Scientist: The target is the cyclin-dependent kinases regulatory subunit: MTHELAARIEYSEKYVDDTHEYRHVLLPKEMQRSLPDRLLAETEWRQLGVQQSRGWVHYAIHKPEPHILLFRRPLGTDPTTGRVNSSMEREAKEKYAQEMGQVRQ

The starting nanobody, numbered sequentially along its chain, is: EVQLVESGGGVVQPGGSLRLSCVASRITFSDYWKAWYRQTPGNQRDWLATIDTDGSAHYADSVKGRFTVSRDNAKNTVYLQMNSLRPEDTALYYCRDIGDGYWGQGTLVTVSS

Co-folded model of the target and the binder:
């Protein structure tokens, strides 16, 4: 892994449903041949140079463009621990409700 | 949520030096890489330097030997020491916390006589 390639990794904004938050991470296409045809464990995608907070799970493969990694974590996950606590869960659910009102404008 | 605030930008003569600071609020500073980028109008942000959690530093060729990145975990701060500044270093400088893709708002560096 080169630090220049890692610096070219792009992180999408997050999107949510009522149970999870999601994002996708775009690897440079040069990295595609390094990807196994399976879901990656956290240590594996961190070794590729993906550096995001805790709790994210590589949950699906986008076969037309496998260099786009699809991530999710439970709504209200504490980014420092990767765990959900009741205070953060409540805040995240309130934000989701607010965002659904704004998105439908 | 991580908040990043850059400071230390300003106007400096060619050949001069500046030190930029980036203060992270919230915990987790020491758990993630920090990076510096710069941007001129109409262009994408260019990566300049990365500092790993153990303090190891890596640089783009365009700044290697002139810029030094360092971190102070006790102060939740990362620094960019810029020496031998050139007019082409004029840009808006950004600090990035990789651990959710957060960006600061930037600090402007102008190198002109």
């Amino acid at each position: 892994m080169t630090h220049e390639l890692a610096a070219r990794i792009e992180y999408s904004e997050k999107y949510v449903d009522d149970t999870h938050e999601y994002r996708h991470v775009l690897l440079p296409k040069e990295m595609q041949r390094s990807l196994p045809d399976r879901l990656l464990a956290e240590t594996e995608w961190r070794q590729l140079g993906v550096q995001q907070s805790r709790g994210w799970v590589h949950y699906a493969i986008h076969k037309p463009e496998p260099h786009i990694l699809l991530f999710r974590r439970p709504l209200g996950t504490d980014p420092t621990t990767g765990r959900v606590n009741s205070s953060m869960e409540r805040e995240a659910k309130e934000k989701y409700a607010q965002e659904m009102g704004q998105v439908r404008q | 949520e991580v908040q990043l605030v850059e400071s230390g930008g300003g106007v400096v003569q060619p050949g001069g030096s500046l030190r930029l600071s980036c203060v992270a609020s919230r915990i987790t500073f020491s758990d993630y890489w920090k990076a510096w980028y710069r941007q001129t109008p109409g262009n994408q942000r260019d990566w300049l330097a990365t500092i790993d959690t153990d303090g190891s530093a890596h640089y783009a060729d365009s700044v290697k030997g002139r810029f030094t990145v360092s971190r102070d975990n006790a102060k939740n701060t990362v620094y960019l020491q810029m020496n031998s500044l050139r007019p082409e270093d004029t840009a808006l400088y950004y600090c990035r916390d990789i651990g959710d893709g957060y960006w600061g708002q930037g600090t402007l560096v102008t190198v002109s006589s």

Colleague: All the structures and binding outcomes here are computed predictions, with no assay behind them.

Scientist: The first round is D31E+Y32F, in the binder's CDR1. Is it worth keeping for binding?

Colleague: Yes, predicted binding improves, and this becomes the baseline. The starting design has no reliable docking position. Now F32 rests against target Q51 and Q52, while E31 makes no consistent contact. Losing the tyrosine hydroxyl may help the ring settle there, but the substitutions come together, so neither can take the credit.

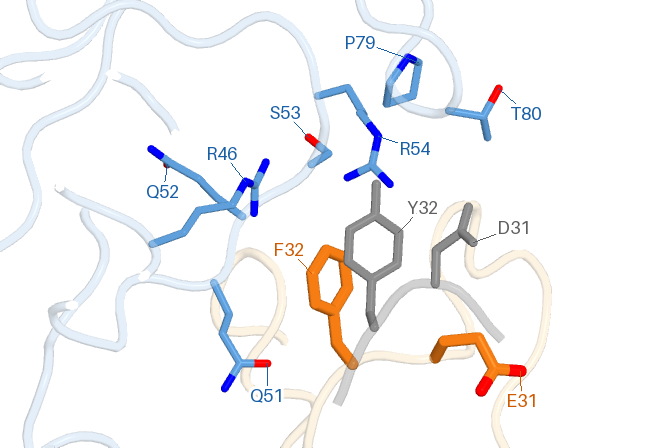
D31E+Y32F near target Q51, Q52 and R54, with old side chains gray, new ones orange and target residues blue. Here and below, any dashes link polar atoms that lie close in one sampled model; the discussion ignores those that don't recur across predictions.

Scientist: Is F29Y, also in CDR1, expected to keep, gain or lose binding?

Colleague: It is likely to keep it, and the baseline stays. F29 has no lasting contact with the target, whereas Y29 reaches target S53. The ring is preserved, and the extra contact seems to add little.

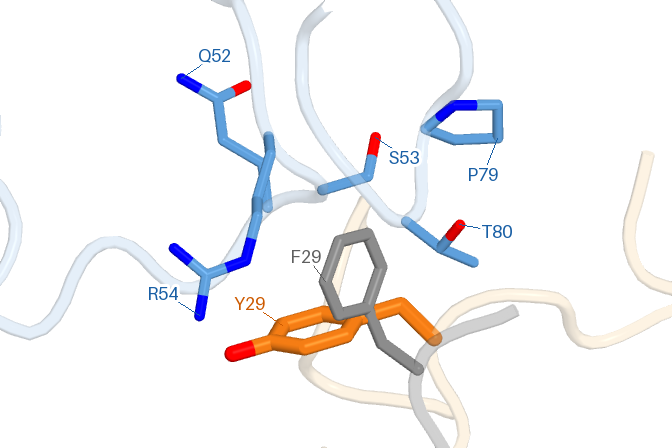
F29Y with target Q52, S53 and R54.

Scientist: Does W33Y+I98G, spanning CDR1 and CDR3, improve affinity?

Colleague: No, predicted affinity drops sharply. In the baseline, W33 lies against target H3, A6 and Q51, with a backbone hydrogen bond to Q51, and I98 also leans on Q51. The variant cannot be placed with confidence. Shrinking both side chains probably strips away nonpolar packing, though either could be responsible.

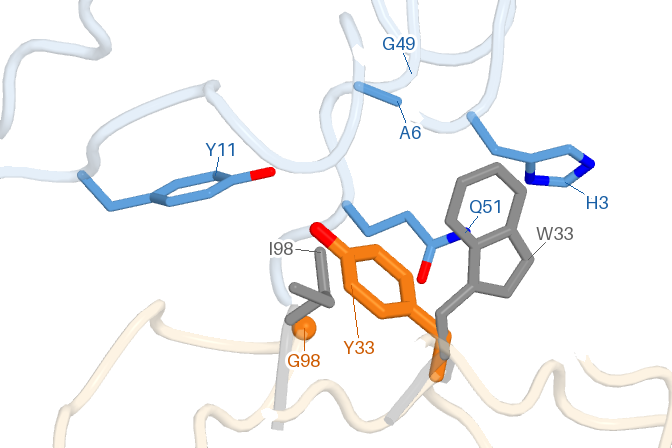
W33Y+I98G with target H3, A6 and Q51.

Scientist: Would R96L, in CDR3, be worth adopting?

Colleague: No, modelled binding declines steeply, and no dependable pose remains. R96 only grazes target A7, I9, E10 and Y11, so its contacts understate its importance. Arginine's long, charged side chain may suit the backbone oxygens and acidic E10 there, while leucine's offers no hydrogen bonds.

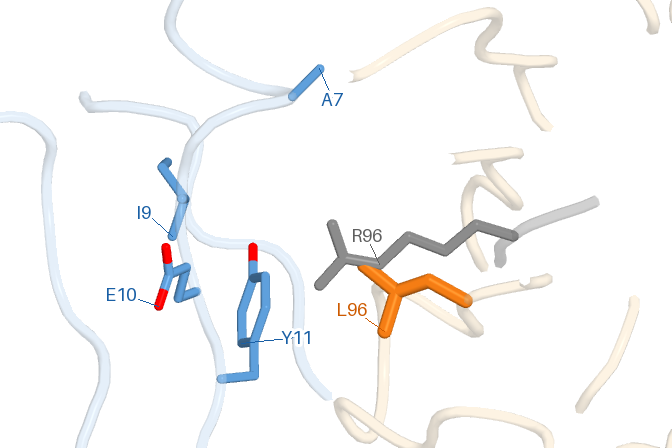
R96L with target A7, I9, E10 and Y11.

Scientist: What is expected of F29K, back in CDR1?

Colleague: A large loss of binding, with no convincing placement on the target. F29 has no regular target contact, so the contacts don't explain it. Since tyrosine is tolerated and lysine is not, an aromatic ring may help hold the binder's loop in shape.

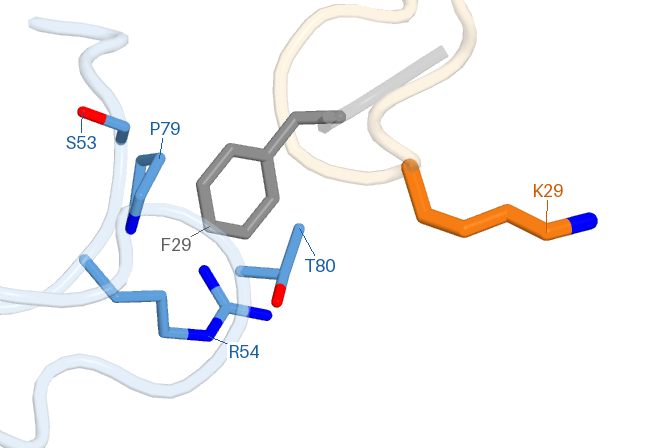
F29K laid onto the earlier design's pose, with target S53, R54 and T80.

Scientist: Does G99L, in CDR3, raise affinity?

Colleague: No, computed affinity falls a long way. G99 just brushes target Q51, and with leucine the docking becomes uncertain. There may be no room for a side chain, or the loop may need a backbone bend that glycine makes easily.

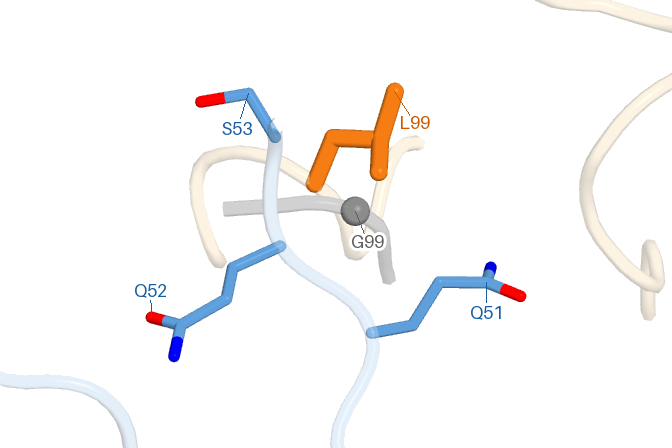
G99L with target Q51, Q52 and S53.

Scientist: Is F32A, in CDR1, one to keep?

Colleague: No, predicted binding is far weaker. F32 covers target Q51 and Q52, whereas the alanine variant finds no settled position. Glutamines can pack against a flat ring despite their polar tips, and a methyl group is probably too small to replace that surface.

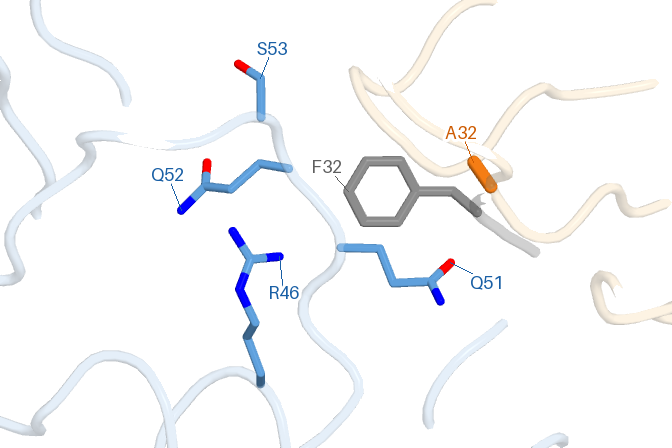
F32A with target Q51, Q52 and S53.

Scientist: Should I expect I98L, in CDR3, to keep, gain or lose binding?

Colleague: It is likely to gain binding, and it joins the baseline. I98 sits against target Q51, while L98 meets A6 and A7 on the target's helix. Binder D52 also gains a hydrogen bond to target H3, although binder D100 loses a backbone hydrogen bond to target R23. Leucine branches farther from the backbone, which may fit those alanines better.

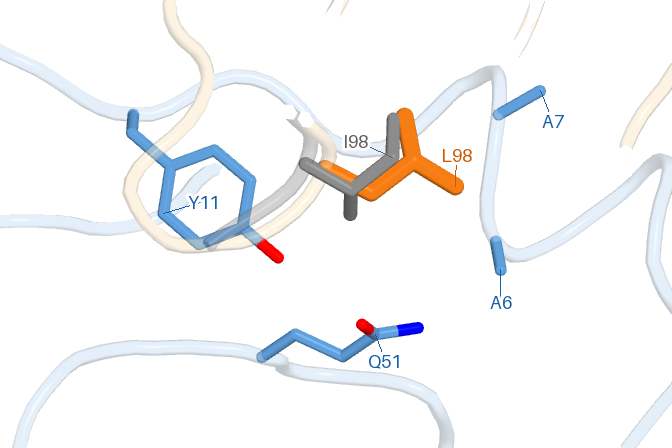
I98L with target A6, A7 and Q51.

Scientist: Is affinity any higher with W33Q, in CDR1?

Colleague: No, predicted affinity drops. Q33 still touches and hydrogen-bonds to target Q51, but gives up tryptophan's packing on target H3 and A6. Binder T28 also loses contact with target T80, L98 with target A7, and D52 its hydrogen bond to target H3. The broad ring seems to bridge the target's helix and loop as glutamine cannot.

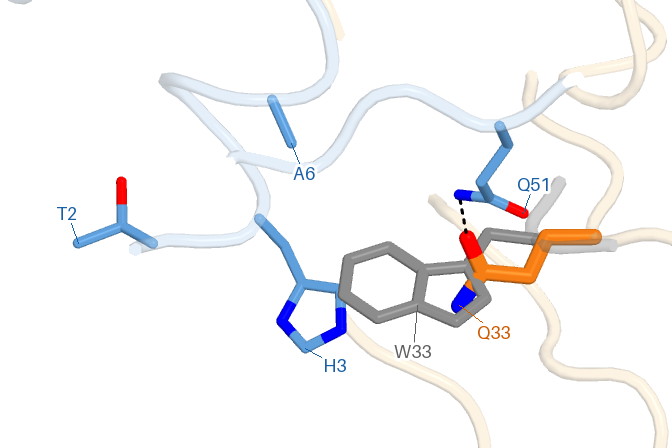
W33Q with target H3, A6 and Q51.

Scientist: Would D100F, in CDR3, be worth taking forward?

Colleague: No, modelled binding declines heavily. D100 forms a salt bridge with target R23, lies against Q52, pairs backbone to backbone with Q51 and hydrogen-bonds to the backbone of S53. With phenylalanine there is no trustworthy pose. This polar spot appears to need the small carboxylate, whose charge and hydrogen bonds a ring cannot supply.

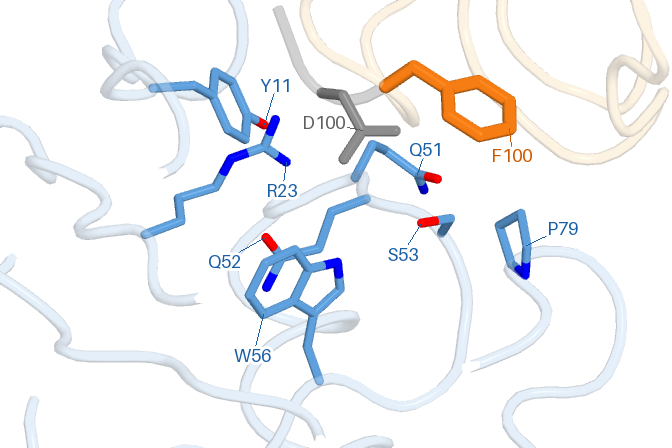
D100F with target R23, Q51, Q52 and S53.

Scientist: Which way is binding expected to go with L98T, in CDR3?

Colleague: Steeply down. L98 nestles against target A6 and A7, but the threonine variant has no clear docking position. Being shorter and partly polar, threonine probably covers the alanines' methyl groups poorly.

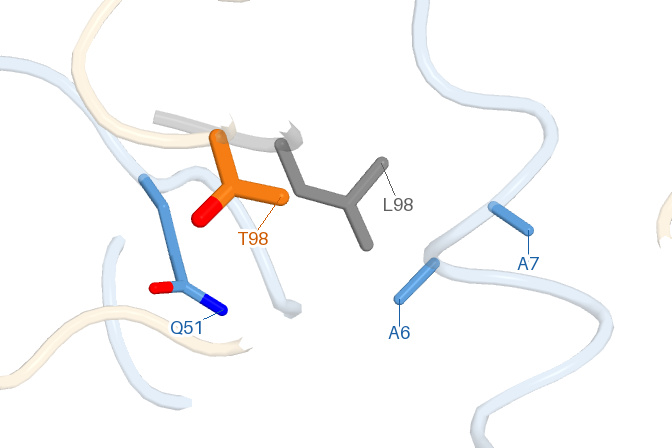
L98T with target A6, A7 and Q51.

Scientist: Does H58S, in CDR2, improve affinity?

Colleague: Yes, predicted affinity improves greatly, and H58S enters the baseline. H58 touches and hydrogen-bonds to target H3. S58 does the same and adds a backbone hydrogen bond to that histidine. A smaller side chain plausibly lets it come closer to the binder's main chain.

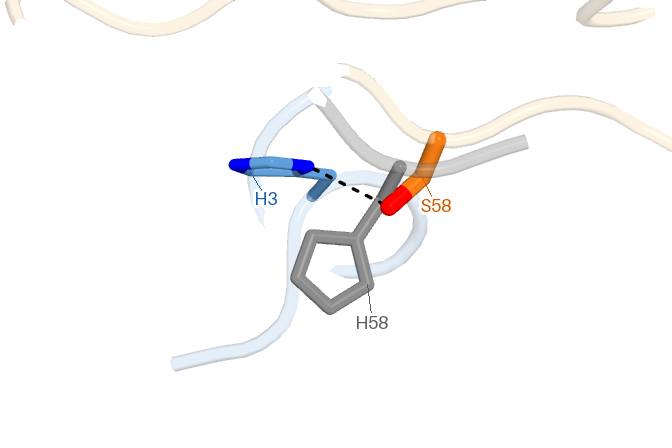
H58S with target H3.

Scientist: Would L98F, in CDR3, be worth adopting?

Colleague: No, computed binding is much weaker. F98 keeps leucine's contacts with target A6 and A7 and adds Q51. Around target H3, however, the binder loses T50's hydrogen bond to the target backbone, D52's packing and S58's backbone hydrogen bond. The bulkier ring may push the helix out of position, so extra local contact can be costly elsewhere.

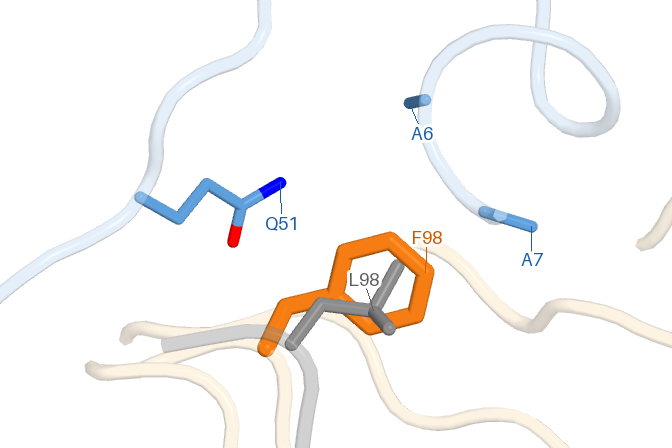
L98F with target A6, A7 and Q51.

Scientist: Is T28D, in CDR1, likely to keep, gain or lose binding?

Colleague: It is predicted to keep it, so the baseline is unchanged. T28 only skims target T80, and D28 has no persistent contact. This position seems peripheral enough to accept a negative charge without benefiting from it.

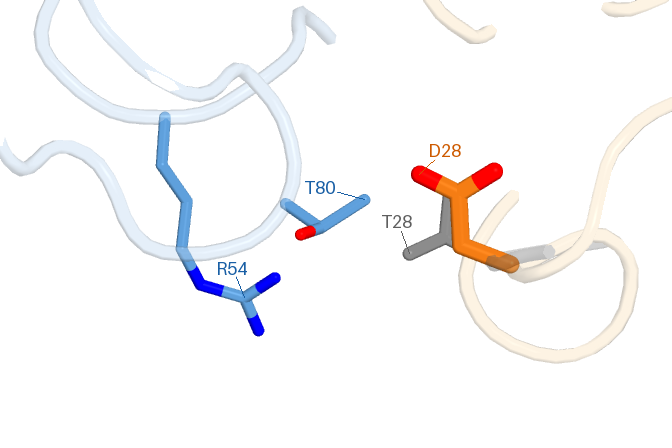
T28D with target R54 and T80.

Scientist: Does G101E, in CDR3, strengthen affinity?

Colleague: No, predicted affinity plunges. G101 lightly touches target Y11, and the glutamate variant cannot be docked reliably. The slight contact explains little. As at binder position 99, the loop may depend on glycine's small size or flexibility, perhaps to position D100.

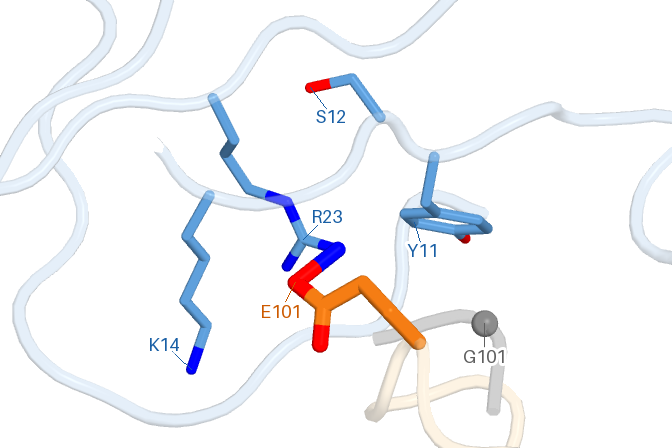
G101E with target Y11, K14 and R23.

Scientist: Is S58Y, in CDR2, worth keeping?

Colleague: No, modelled binding declines sharply. Y58 still touches target H3 but loses serine's hydrogen bonds. Binder T50 loses its bond to that histidine's backbone, and binder D52 both its bond and its packing there. With serine ahead of both histidine and tyrosine, the likely lesson is that a ring crowds this site.

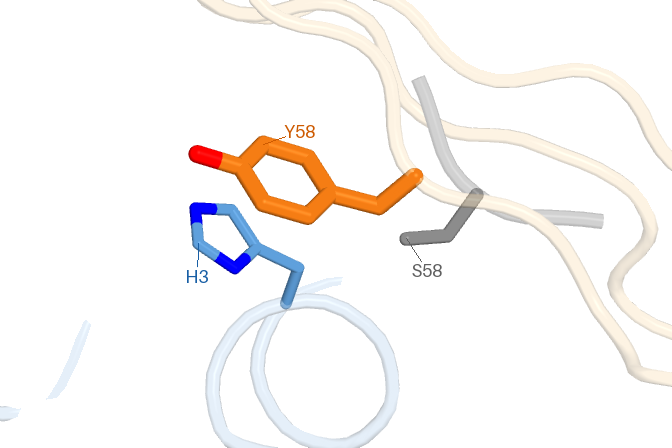
S58Y with target H3.

Scientist: What is the expectation for D52T, also in CDR2?

Colleague: A large loss of binding. D52 hydrogen-bonds to target H3 and rests against it, while T52 keeps only the packing. Binder T50's bond to the H3 backbone and S58's backbone bond disappear too. The carboxylate probably orients the histidine for the whole network, which a shorter, neutral threonine fails to do.

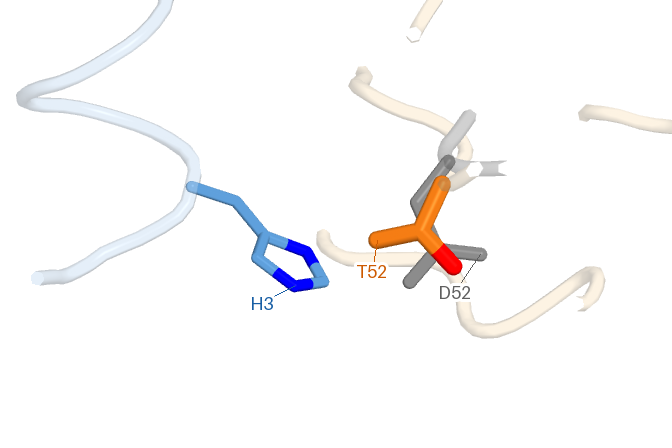
D52T with target H3.

Scientist: Does R26Y, in CDR1, improve affinity?

Colleague: No, computed affinity drops markedly. Neither arginine nor tyrosine stays in contact with the target, though binder D100 loses its packing against target S53. The contacts don't account for so large a fall, and an indirect effect on loop shape is only a guess.

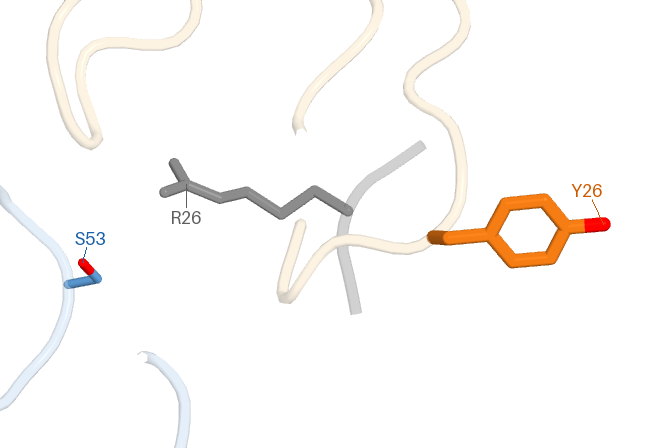
R26Y with target S53.

Scientist: Would W33F+D100E, in CDR1 and CDR3, be worth adopting?

Colleague: No, predicted binding is far poorer. F33 retains tryptophan's contacts with target H3 and Q51 but misses A6. E100 keeps aspartate's hydrogen bonds and its salt bridge to target R23, and adds a bridge to K14, but no longer packs against S53. Binder S58 also loses its backbone bond to target H3. Both substitutions preserve the chemistry while altering size, which may upset the fit, but their effects cannot be separated.

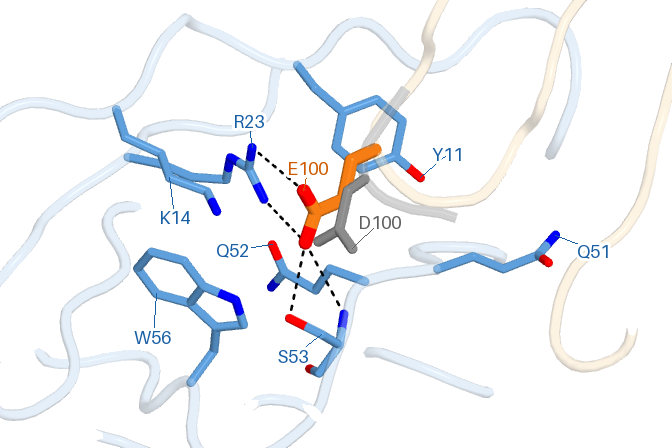
D100E with target K14, R23, Q52 and S53.

Scientist: Which design is best overall?

Colleague: The baseline carrying D31E+Y32F+H58S+I98L. It is predicted to bind far better than the start, with moderate confidence in the modelled interface. Its sequence is: EVQLVESGGGVVQPGGSLRLSCVASRITFSEFWKAWYRQTPGNQRDWLATIDTDGSASYADSVKGRFTVSRDNAKNTVYLQMNSLRPEDTALYYCRDLGDGYWGQGTLVTVSS

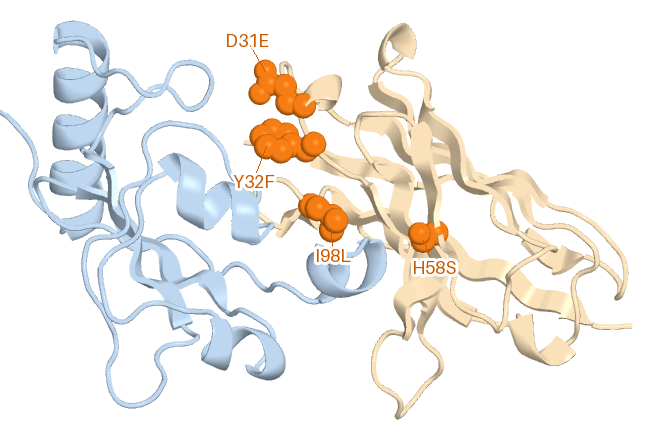
The final complex, with the target pale blue, the binder pale orange and the side chains that differ from the start as orange spheres.

Scientist: So what does this target want from a binder?

Colleague: The predictions favor a binder that holds both the helix at the target's N-terminus and its loop from Q51 to R54.

Around target H3, they favor compact polar side chains: binder T50, D52 and especially a small S58. Target A6 and A7 suit a medium aliphatic side chain, with binder L98 outperforming isoleucine, threonine and phenylalanine. Binder W33 supplies a broad ring between helix and loop. In the final model, binder R96 hydrogen-bonds to the backbone of target A7 and I9. The framework contributes too, with W47 against target E4 and A7 and Y37 bonding to the A7 backbone, though neither is varied here.

At the loop, they favor an aromatic F32 against target Q51 and Q52, and an acidic D100 that pairs with target R23 and hydrogen-bonds to Q51 and S53. Binder E31 ends up in a salt bridge with target R54, but its own contribution is never isolated.

The predictions argue against rings at binder positions 58, 98 and 100, and against shrinking F32 or W33. They also favor keeping G99, G101, R26 and an aromatic residue at 29, even though these touch the target little or not at all. An added contact is no reason to accept a substitution that loosens the hydrogen bonds around target H3.